Engineer: The target is a peptidase inhibitor family I36 protein from Amycolatopsis: MRRIINACAALGLLTLAAATPAAANSVATQTPHAAPSATLECPPGWFCAWAQDSGRRLATQVSIPDLRVHDMDNQVDYLWNRTSVTWCAHQGISYTGPVMRVSPGWKGGVLPQEGISSLMRAC

The starting design is a 63-residue minibinder: QKEEIKAYIKPLDENTIVLTIEEGDDIKLHPWKKEDYDEAIEYLKSIGAKKVYLNDGKEERNL

Predicted starting complex, target first:
């Protein structure tokens, strides 16, 4: 009488466990855009955000609770903080969701997929 | 420049308004003291704005 009841079950399951259940965390493609030209103008004392695909620039000295008002929600691809205070770029409107702190003087590209939706001054 | 400048005035807090100035694809927002409202209007005229929008854009005034 053959007692090989348990040998087959162990071999078939190992390959399926590698079915990458962690695939939901593969957002490592969120590298910043190549920086736009440094010739983009941001006046001293302002916080500037660009949406280069639409050709728009926003320069502000006040918090922006909703970038949709300016047709820039989820479109921002470059920032320059020329103010003396820290700004927080939020992925949600009304200063909600994940935040990127932008120090005084910082400039650089951001991925539009990061979905910046609001800007808080002096955070 | 001959581009139309769109200007908006919006309350920020008890003592402050926000001027929003749109010129083509360029948008600027900055605070202004409510006590200096008349100076804000003269500033908008000086940069060539022909109208100002109030009350969330529901009201407009010629400058």
């Amino acid at each position: 009488m053959r007692r090989i009841i348990n040998a087959c079950a162990a071999l078939g399951l190992l390959t399926l466990a590698a079915a990458t259940p962690a695939a939901a965390n593969s957002v490592a493609t969120q590298t910043p855009h190549a920086a736009p030209s440094a010739t983009l103008e941001c006046p001293p004392g302002w916080f500037c955000a660009w949406a280069q695909d639409s050709g728009r620039r926003l320069a502000t000295q006040v918090s922006i609770p909703d970038l949709r008002v300016h047709d820039m929600d989820n479109q921002v691809d470059y920032l320059w903080n020329r103010t003396s205070v820290t700004w927080c770029a939020h992925q949600g409107i009304s200063y909600t969701g994940p935040v990127m702190r932008v120090s005084p003087g910082w400039k650089g590209g951001v991925l539009p997929q990061e979905g910046i939706s609001s800007l808080m001054r002096a955070c | 420049q001959k581009e139309e400048i769109k200007a908006y005035i919006k309350p920020l807090d008890e003592n402050t308004i926000v001027l929003t100035i749109e010129e083509g694809d360029d948008i600027k927002l900055h605070p202004w003291k409510k006590e200096d409202y008349d100076e804000a209007i003269e500033y908008l005229k000086s940069i060539g704005a022909k109208k100002v929008y109030l009350n969330d854009g529901k009201e407009e005034r010629n400058l």

Where do they meet?

Analyst: Along a target strand running from Gly55 to Thr60, with the loop residues Trp46, Gln61, Val62 and Ile64 and the helical His70 nearby. The binder lays its third strand alongside, forming backbone hydrogen bonds with the target's Arg57, Ala59 and Gln61. All structures here are computed, so every effect on binding is a prediction rather than a measurement. Each round alters the template, meaning the best design so far.

Engineer: Take D26G. The binder's Asp26, in the third strand, forms a salt bridge with the target's Arg57. What does glycine do?

Analyst: It is predicted to bind much worse. Gly26 only grazes the target's Leu40 and Arg57, the pose moves, and the binder's Asp25 no longer rests against Arg56. Losing the charge pair probably removes an anchor, and glycine may also loosen the strand.

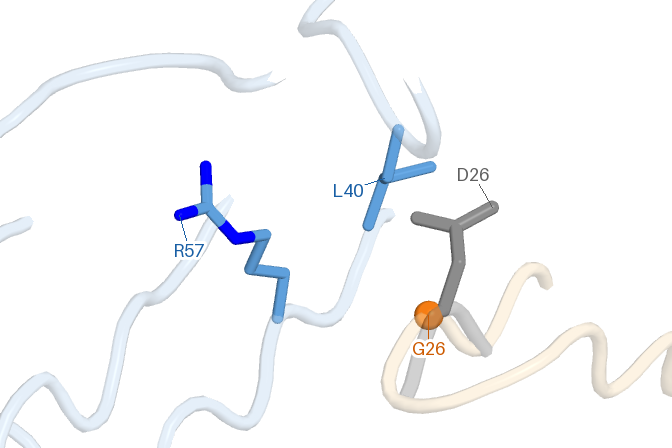
D26G near the target's Leu40 and Arg57, with the old side chain gray, the new one orange and target residues blue. In every panel, a dashed line is a polar contact in that particular model; some don't hold up in repeat predictions, and the text doesn't count them.

Engineer: What about T20R? The binder's Thr20, in the second strand, only brushes the target's His70.

Analyst: That change is predicted to be deleterious. Arg20 hydrogen-bonds to His70, and the binder's His30 gains a hydrogen bond to Gln61, but its Asp25 loses a salt bridge with Arg56. The new bonds may not repay that loss.

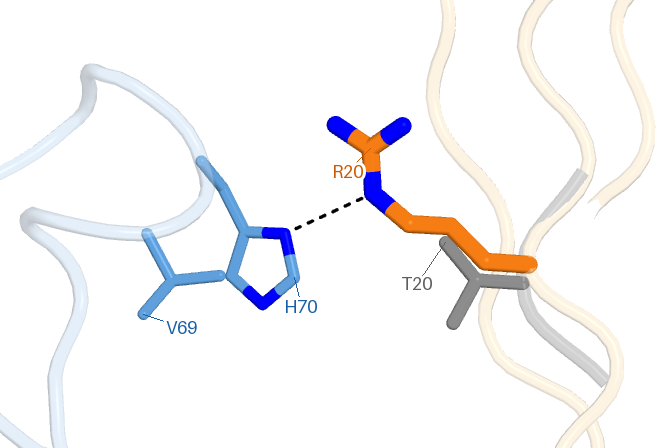
T20R with the target's Val69 and His70.

Engineer: And I27E? The binder's Ile27, in the third strand, lies against the target's Leu58 and His70 while its backbone bonds to Arg57 and Ala59.

Analyst: Predicted binding is far worse, and no reliable pose emerges, so there are no new contacts to describe. Placing a charge against Leu58 would plausibly cost hydration while giving up nonpolar packing.

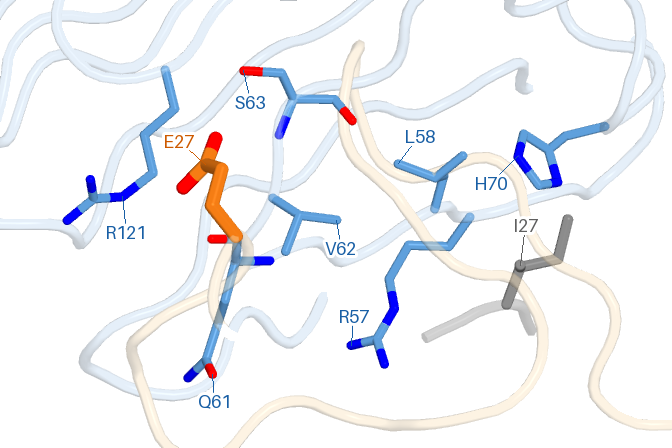
I27E laid onto the earlier pose, near target residues including Arg57, Leu58 and His70.

Engineer: Now D25N. The binder's Asp25, in a loop, sits against the target's Gly55 and Arg56, with a salt bridge to Arg56 and a backbone bond to Arg57.

Analyst: This is predicted to be beneficial, and Asn25 enters the template. It keeps the packing and backbone bond, and a hydrogen bond to Arg56 replaces the salt bridge. A neutral amide may be cheaper to shield from water, or may ease repulsion among the binder's neighboring acidic residues.

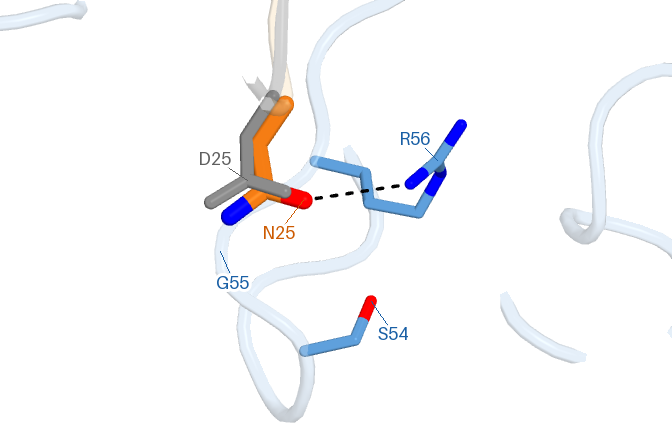
D25N with the target's Ser54, Gly55 and Arg56.

Engineer: How does V18Y fare? The binder's Val18, in the second strand, rests on the target's Val62.

Analyst: The variant is predicted to bind much worse. Tyr18 still meets Val62 but finds no new partner. The contacts don't explain so large a drop, though the ring may be too bulky here.

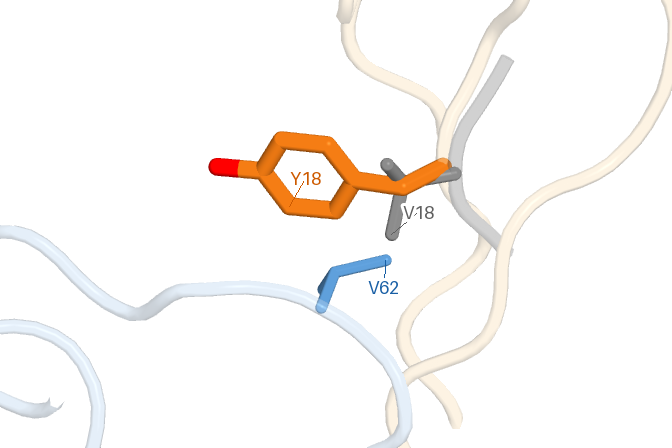
V18Y beside the target's Val62.

Engineer: Consider L29F. The binder's Leu29, in the third strand, nestles among the target's Leu58, Thr60, Val62, Ile64 and His70, and bonds through its backbone to Ala59 and Gln61.

Analyst: Phenylalanine is predicted to be deleterious. The backbone bonds and most packing survive, but contact with Val62 goes, and the binder's His30 comes away from Gln61. A flat ring seems to fit this mostly nonpolar patch less well than branched leucine.

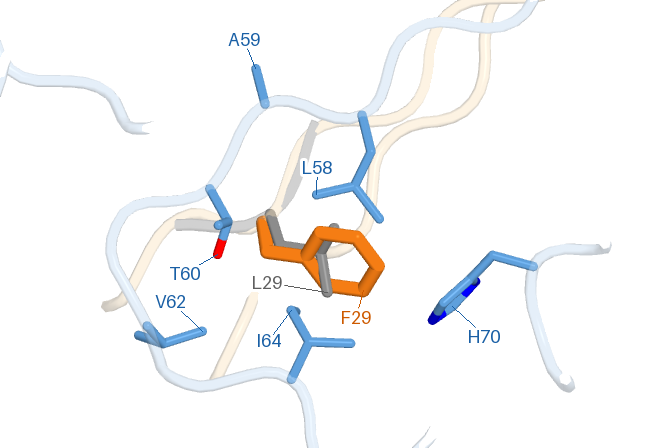
L29F among the target's Leu58, Ala59, Thr60, Val62, Ile64 and His70.

Engineer: What happens with L12F? The binder's Leu12, in the first strand, hardly reaches the target's Val62.

Analyst: It is predicted to bind worse, although Phe12 now presses against Val62. That added contact doesn't account for the result; perhaps the rigid ring is awkward to accommodate.

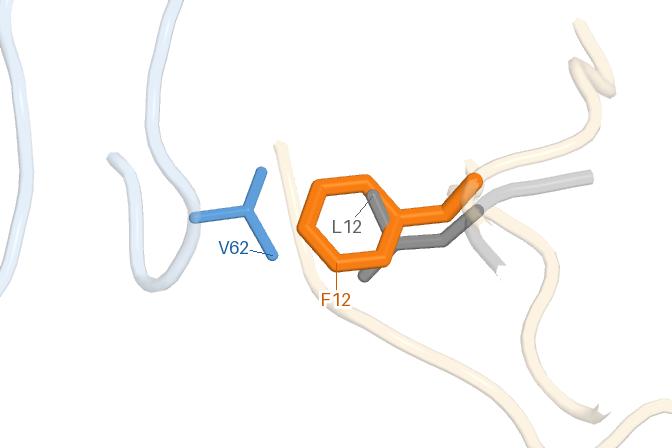
L12F beside the target's Val62.

Engineer: D26E lengthens the acidic side chain that pairs with the target's Arg57. What follows?

Analyst: A strongly deleterious effect is predicted. Glu26 holds no lasting contact with the target, and the pose changes. The binder's His30 leaves Gln61, and its Lys28 moves away from the similarly charged Arg57. Together with the glycine result, this suggests that the salt bridge needs aspartate's particular reach as well as its charge.

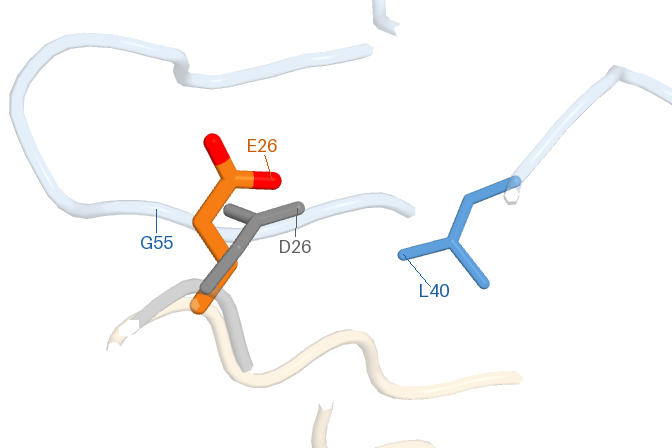
D26E near the target's Leu40 and Gly55, with the old binder laid onto the new pose.

Engineer: I27F puts a ring where the binder's isoleucine meets the target's Leu58 and His70. How does it compare?

Analyst: It is predicted to bind worse than the template. Phe27 keeps those partners and the backbone bonds to Arg57 and Ala59, so the contacts offer no explanation. A nonpolar residue appears to preserve the pose, while isoleucine's shape may suit the strand better.

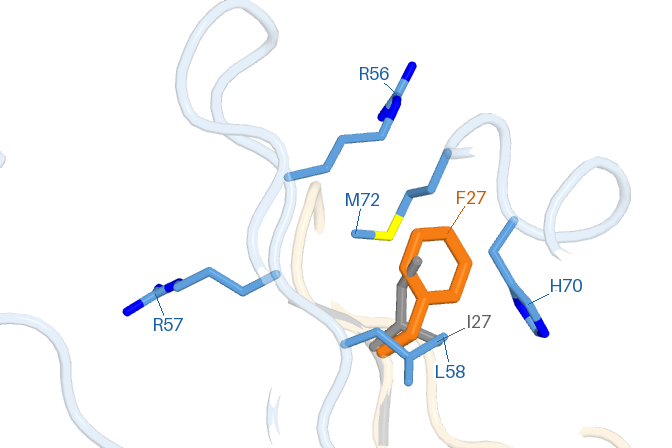
I27F with the target's Arg56, Arg57, Leu58, His70 and Met72.

Engineer: And I27K, replacing that same isoleucine beside Leu58 and His70 with a positive charge?

Analyst: The change is predicted to be highly deleterious, with no trustworthy pose. Since glutamate behaves similarly, the likely problem is charge of either sign on this nonpolar surface.

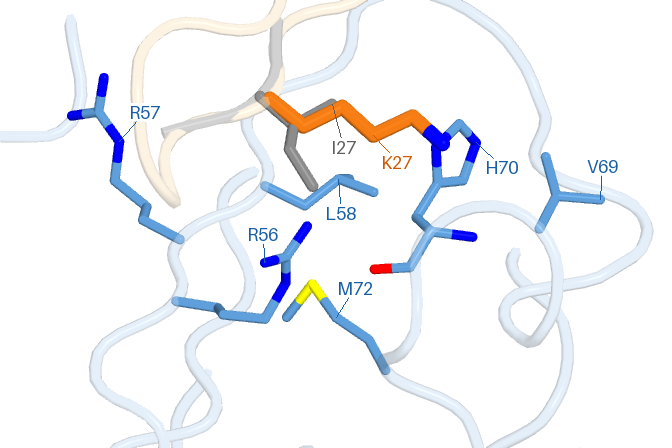
I27K laid onto the earlier pose, near target residues including Arg56, Arg57, Leu58 and His70.

Engineer: What about L12M, at the binder leucine that just skims the target's Val62?

Analyst: Methionine is predicted to be neutral, so the template keeps Leu12. Met12 does settle against Val62. Its flexibility may be easier to accommodate than phenylalanine's ring, but closer contact brings no predicted gain with either residue.

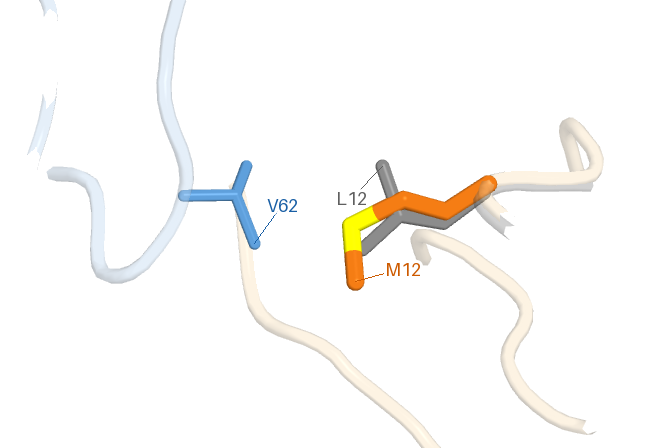
L12M beside the target's Val62.

Engineer: V18W swaps the binder valine resting on the target's Val62 for tryptophan. What is the effect?

Analyst: Much worse binding is predicted, even though Trp18 reaches Pro65 as well as Val62. As with tyrosine, the contacts leave the drop unexplained. The pattern suggests that large aromatics crowd a position suited to a compact side chain.

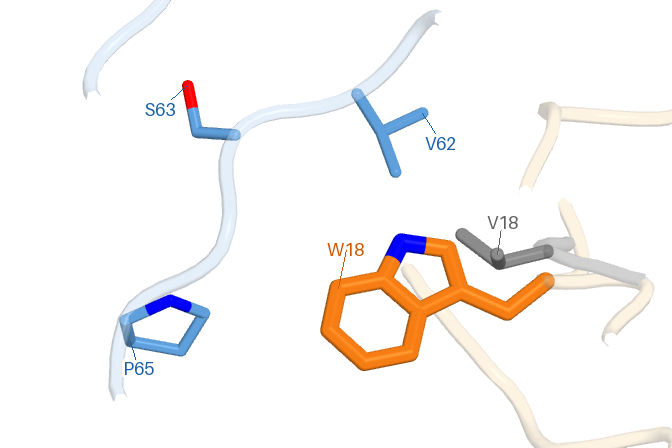
V18W with the target's Val62, Ser63 and Pro65.

Engineer: Take E22D. In the current template, the binder's Glu22, in the second strand, forms a salt bridge with the target's Arg56.

Analyst: Shortening it is predicted to be deleterious. Asp22 makes no persistent target contact. The binder's Asn25 also loses its packing against Arg56, His30 parts from Gln61, and Lys28 no longer sits near Arg57. Aspartate is probably too short to reach Arg56 from here.

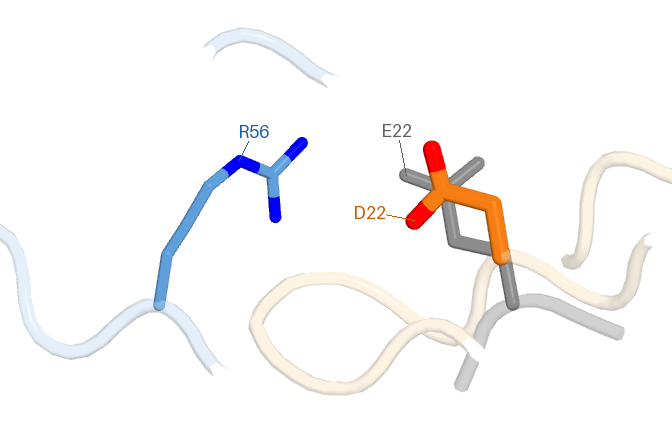
E22D near the target's Arg56.

Engineer: What does I27P do? The binder's isoleucine there bonds through its backbone to the target's Arg57 and Ala59, besides touching Leu58 and His70.

Analyst: Proline is predicted to bind far worse, and no dependable pose is found. It lacks a backbone amide hydrogen and fits strands poorly, so it probably disrupts the pairing with the target.

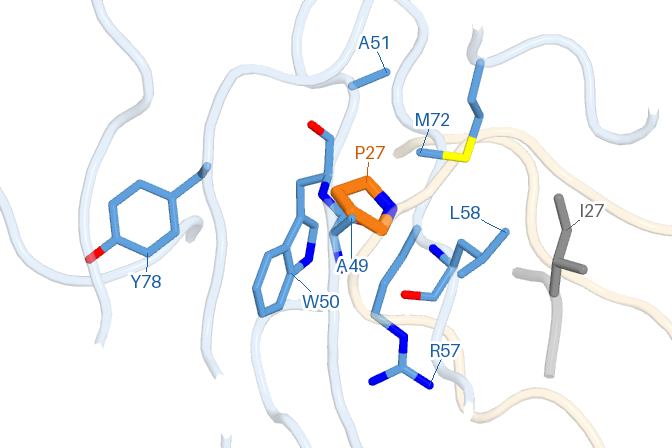
I27P laid onto the earlier pose, near target residues including Arg57, Leu58 and Met72.

Engineer: How about L29N? That binder leucine contacts the target's Leu58, Thr60, Val62, Ile64 and His70.

Analyst: It is predicted to bind worse. Asn29 retains the backbone bonds, touches Thr60 and Ile64, and hydrogen-bonds to His70, but loses Leu58 and Val62. The polar bond apparently cannot replace the nonpolar packing. Both substitutions here give up Val62, suggesting that leucine's fit across the patch matters.

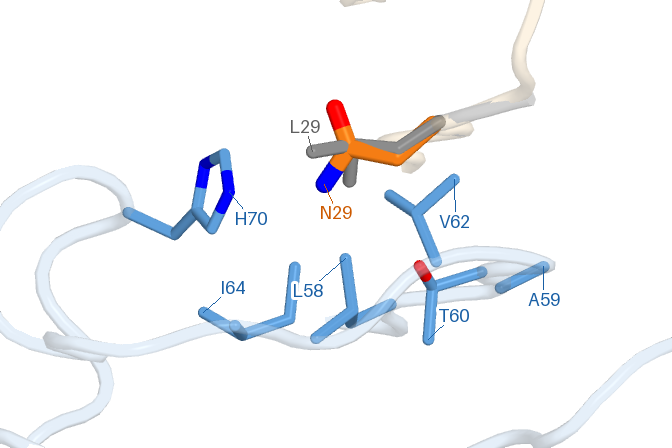
L29N among the target's Leu58, Ala59, Thr60, Val62, Ile64 and His70.

Engineer: And H30L? The binder's His30, in the third strand, leans on the target's Trp46 and Gln61.

Analyst: This change is predicted to be beneficial and joins the template. Leu30 keeps Trp46 but not Gln61, and the binder's Ile27 loses contact with His70. Leucine may be a better nonpolar partner for the tryptophan ring, enough to outweigh those losses.

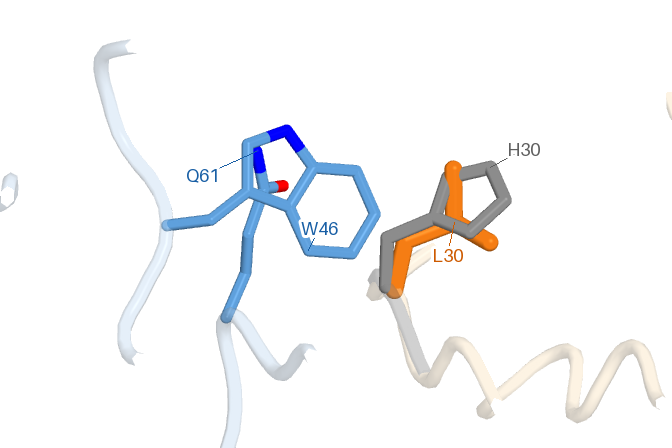
H30L with the target's Trp46 and Gln61.

Engineer: Which design comes out best overall?

Analyst: The one carrying D25N+H30L, which is predicted to bind far better than the start and has a confidently modeled interface. Its sequence is: QKEEIKAYIKPLDENTIVLTIEEGNDIKLLPWKKEDYDEAIEYLKSIGAKKVYLNDGKEERNL

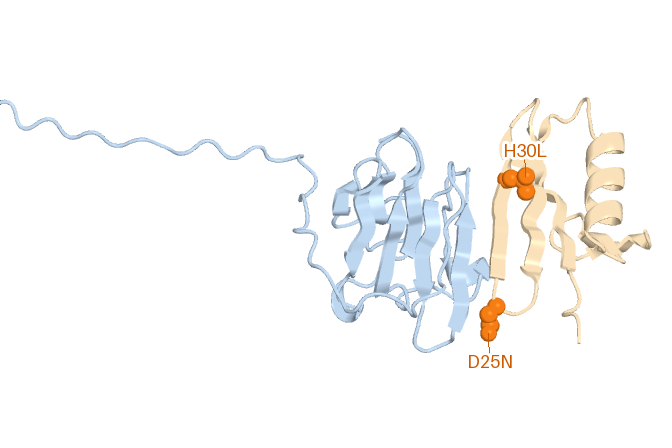
The final complex, with the target pale blue, the binder pale orange and side chains that differ from the start shown as orange spheres.

Engineer: So what does this target want from a binder?

Analyst: The predictions favor a strand that pairs with the backbone of the target's Arg57, Ala59 and Gln61 and presents branched, nonpolar side chains. On the binder, that means Ile27 against Leu58, Leu29 across the patch from Leu58 to His70, Leu30 against Trp46, and a compact Val18 against Val62. The binder's Lys28 and Pro31 also touch the target, but their alternatives are untested.

Near the target's arginines, the predictions favor side chains of the proper length: Asp26 for Arg57, and glutamate over aspartate at binder position 22, although that bridge to Arg56 is not evident in the final model. At position 25, neutral asparagine is preferred to aspartate.

They disfavor charge or proline at binder position 27, glycine or glutamate at 26, asparagine at 29, arginine at 20, and the aromatic replacements tried at 12, 18, 27 and 29. An extra contact alone does not assure better predicted binding; the fit of the side chain appears to matter more.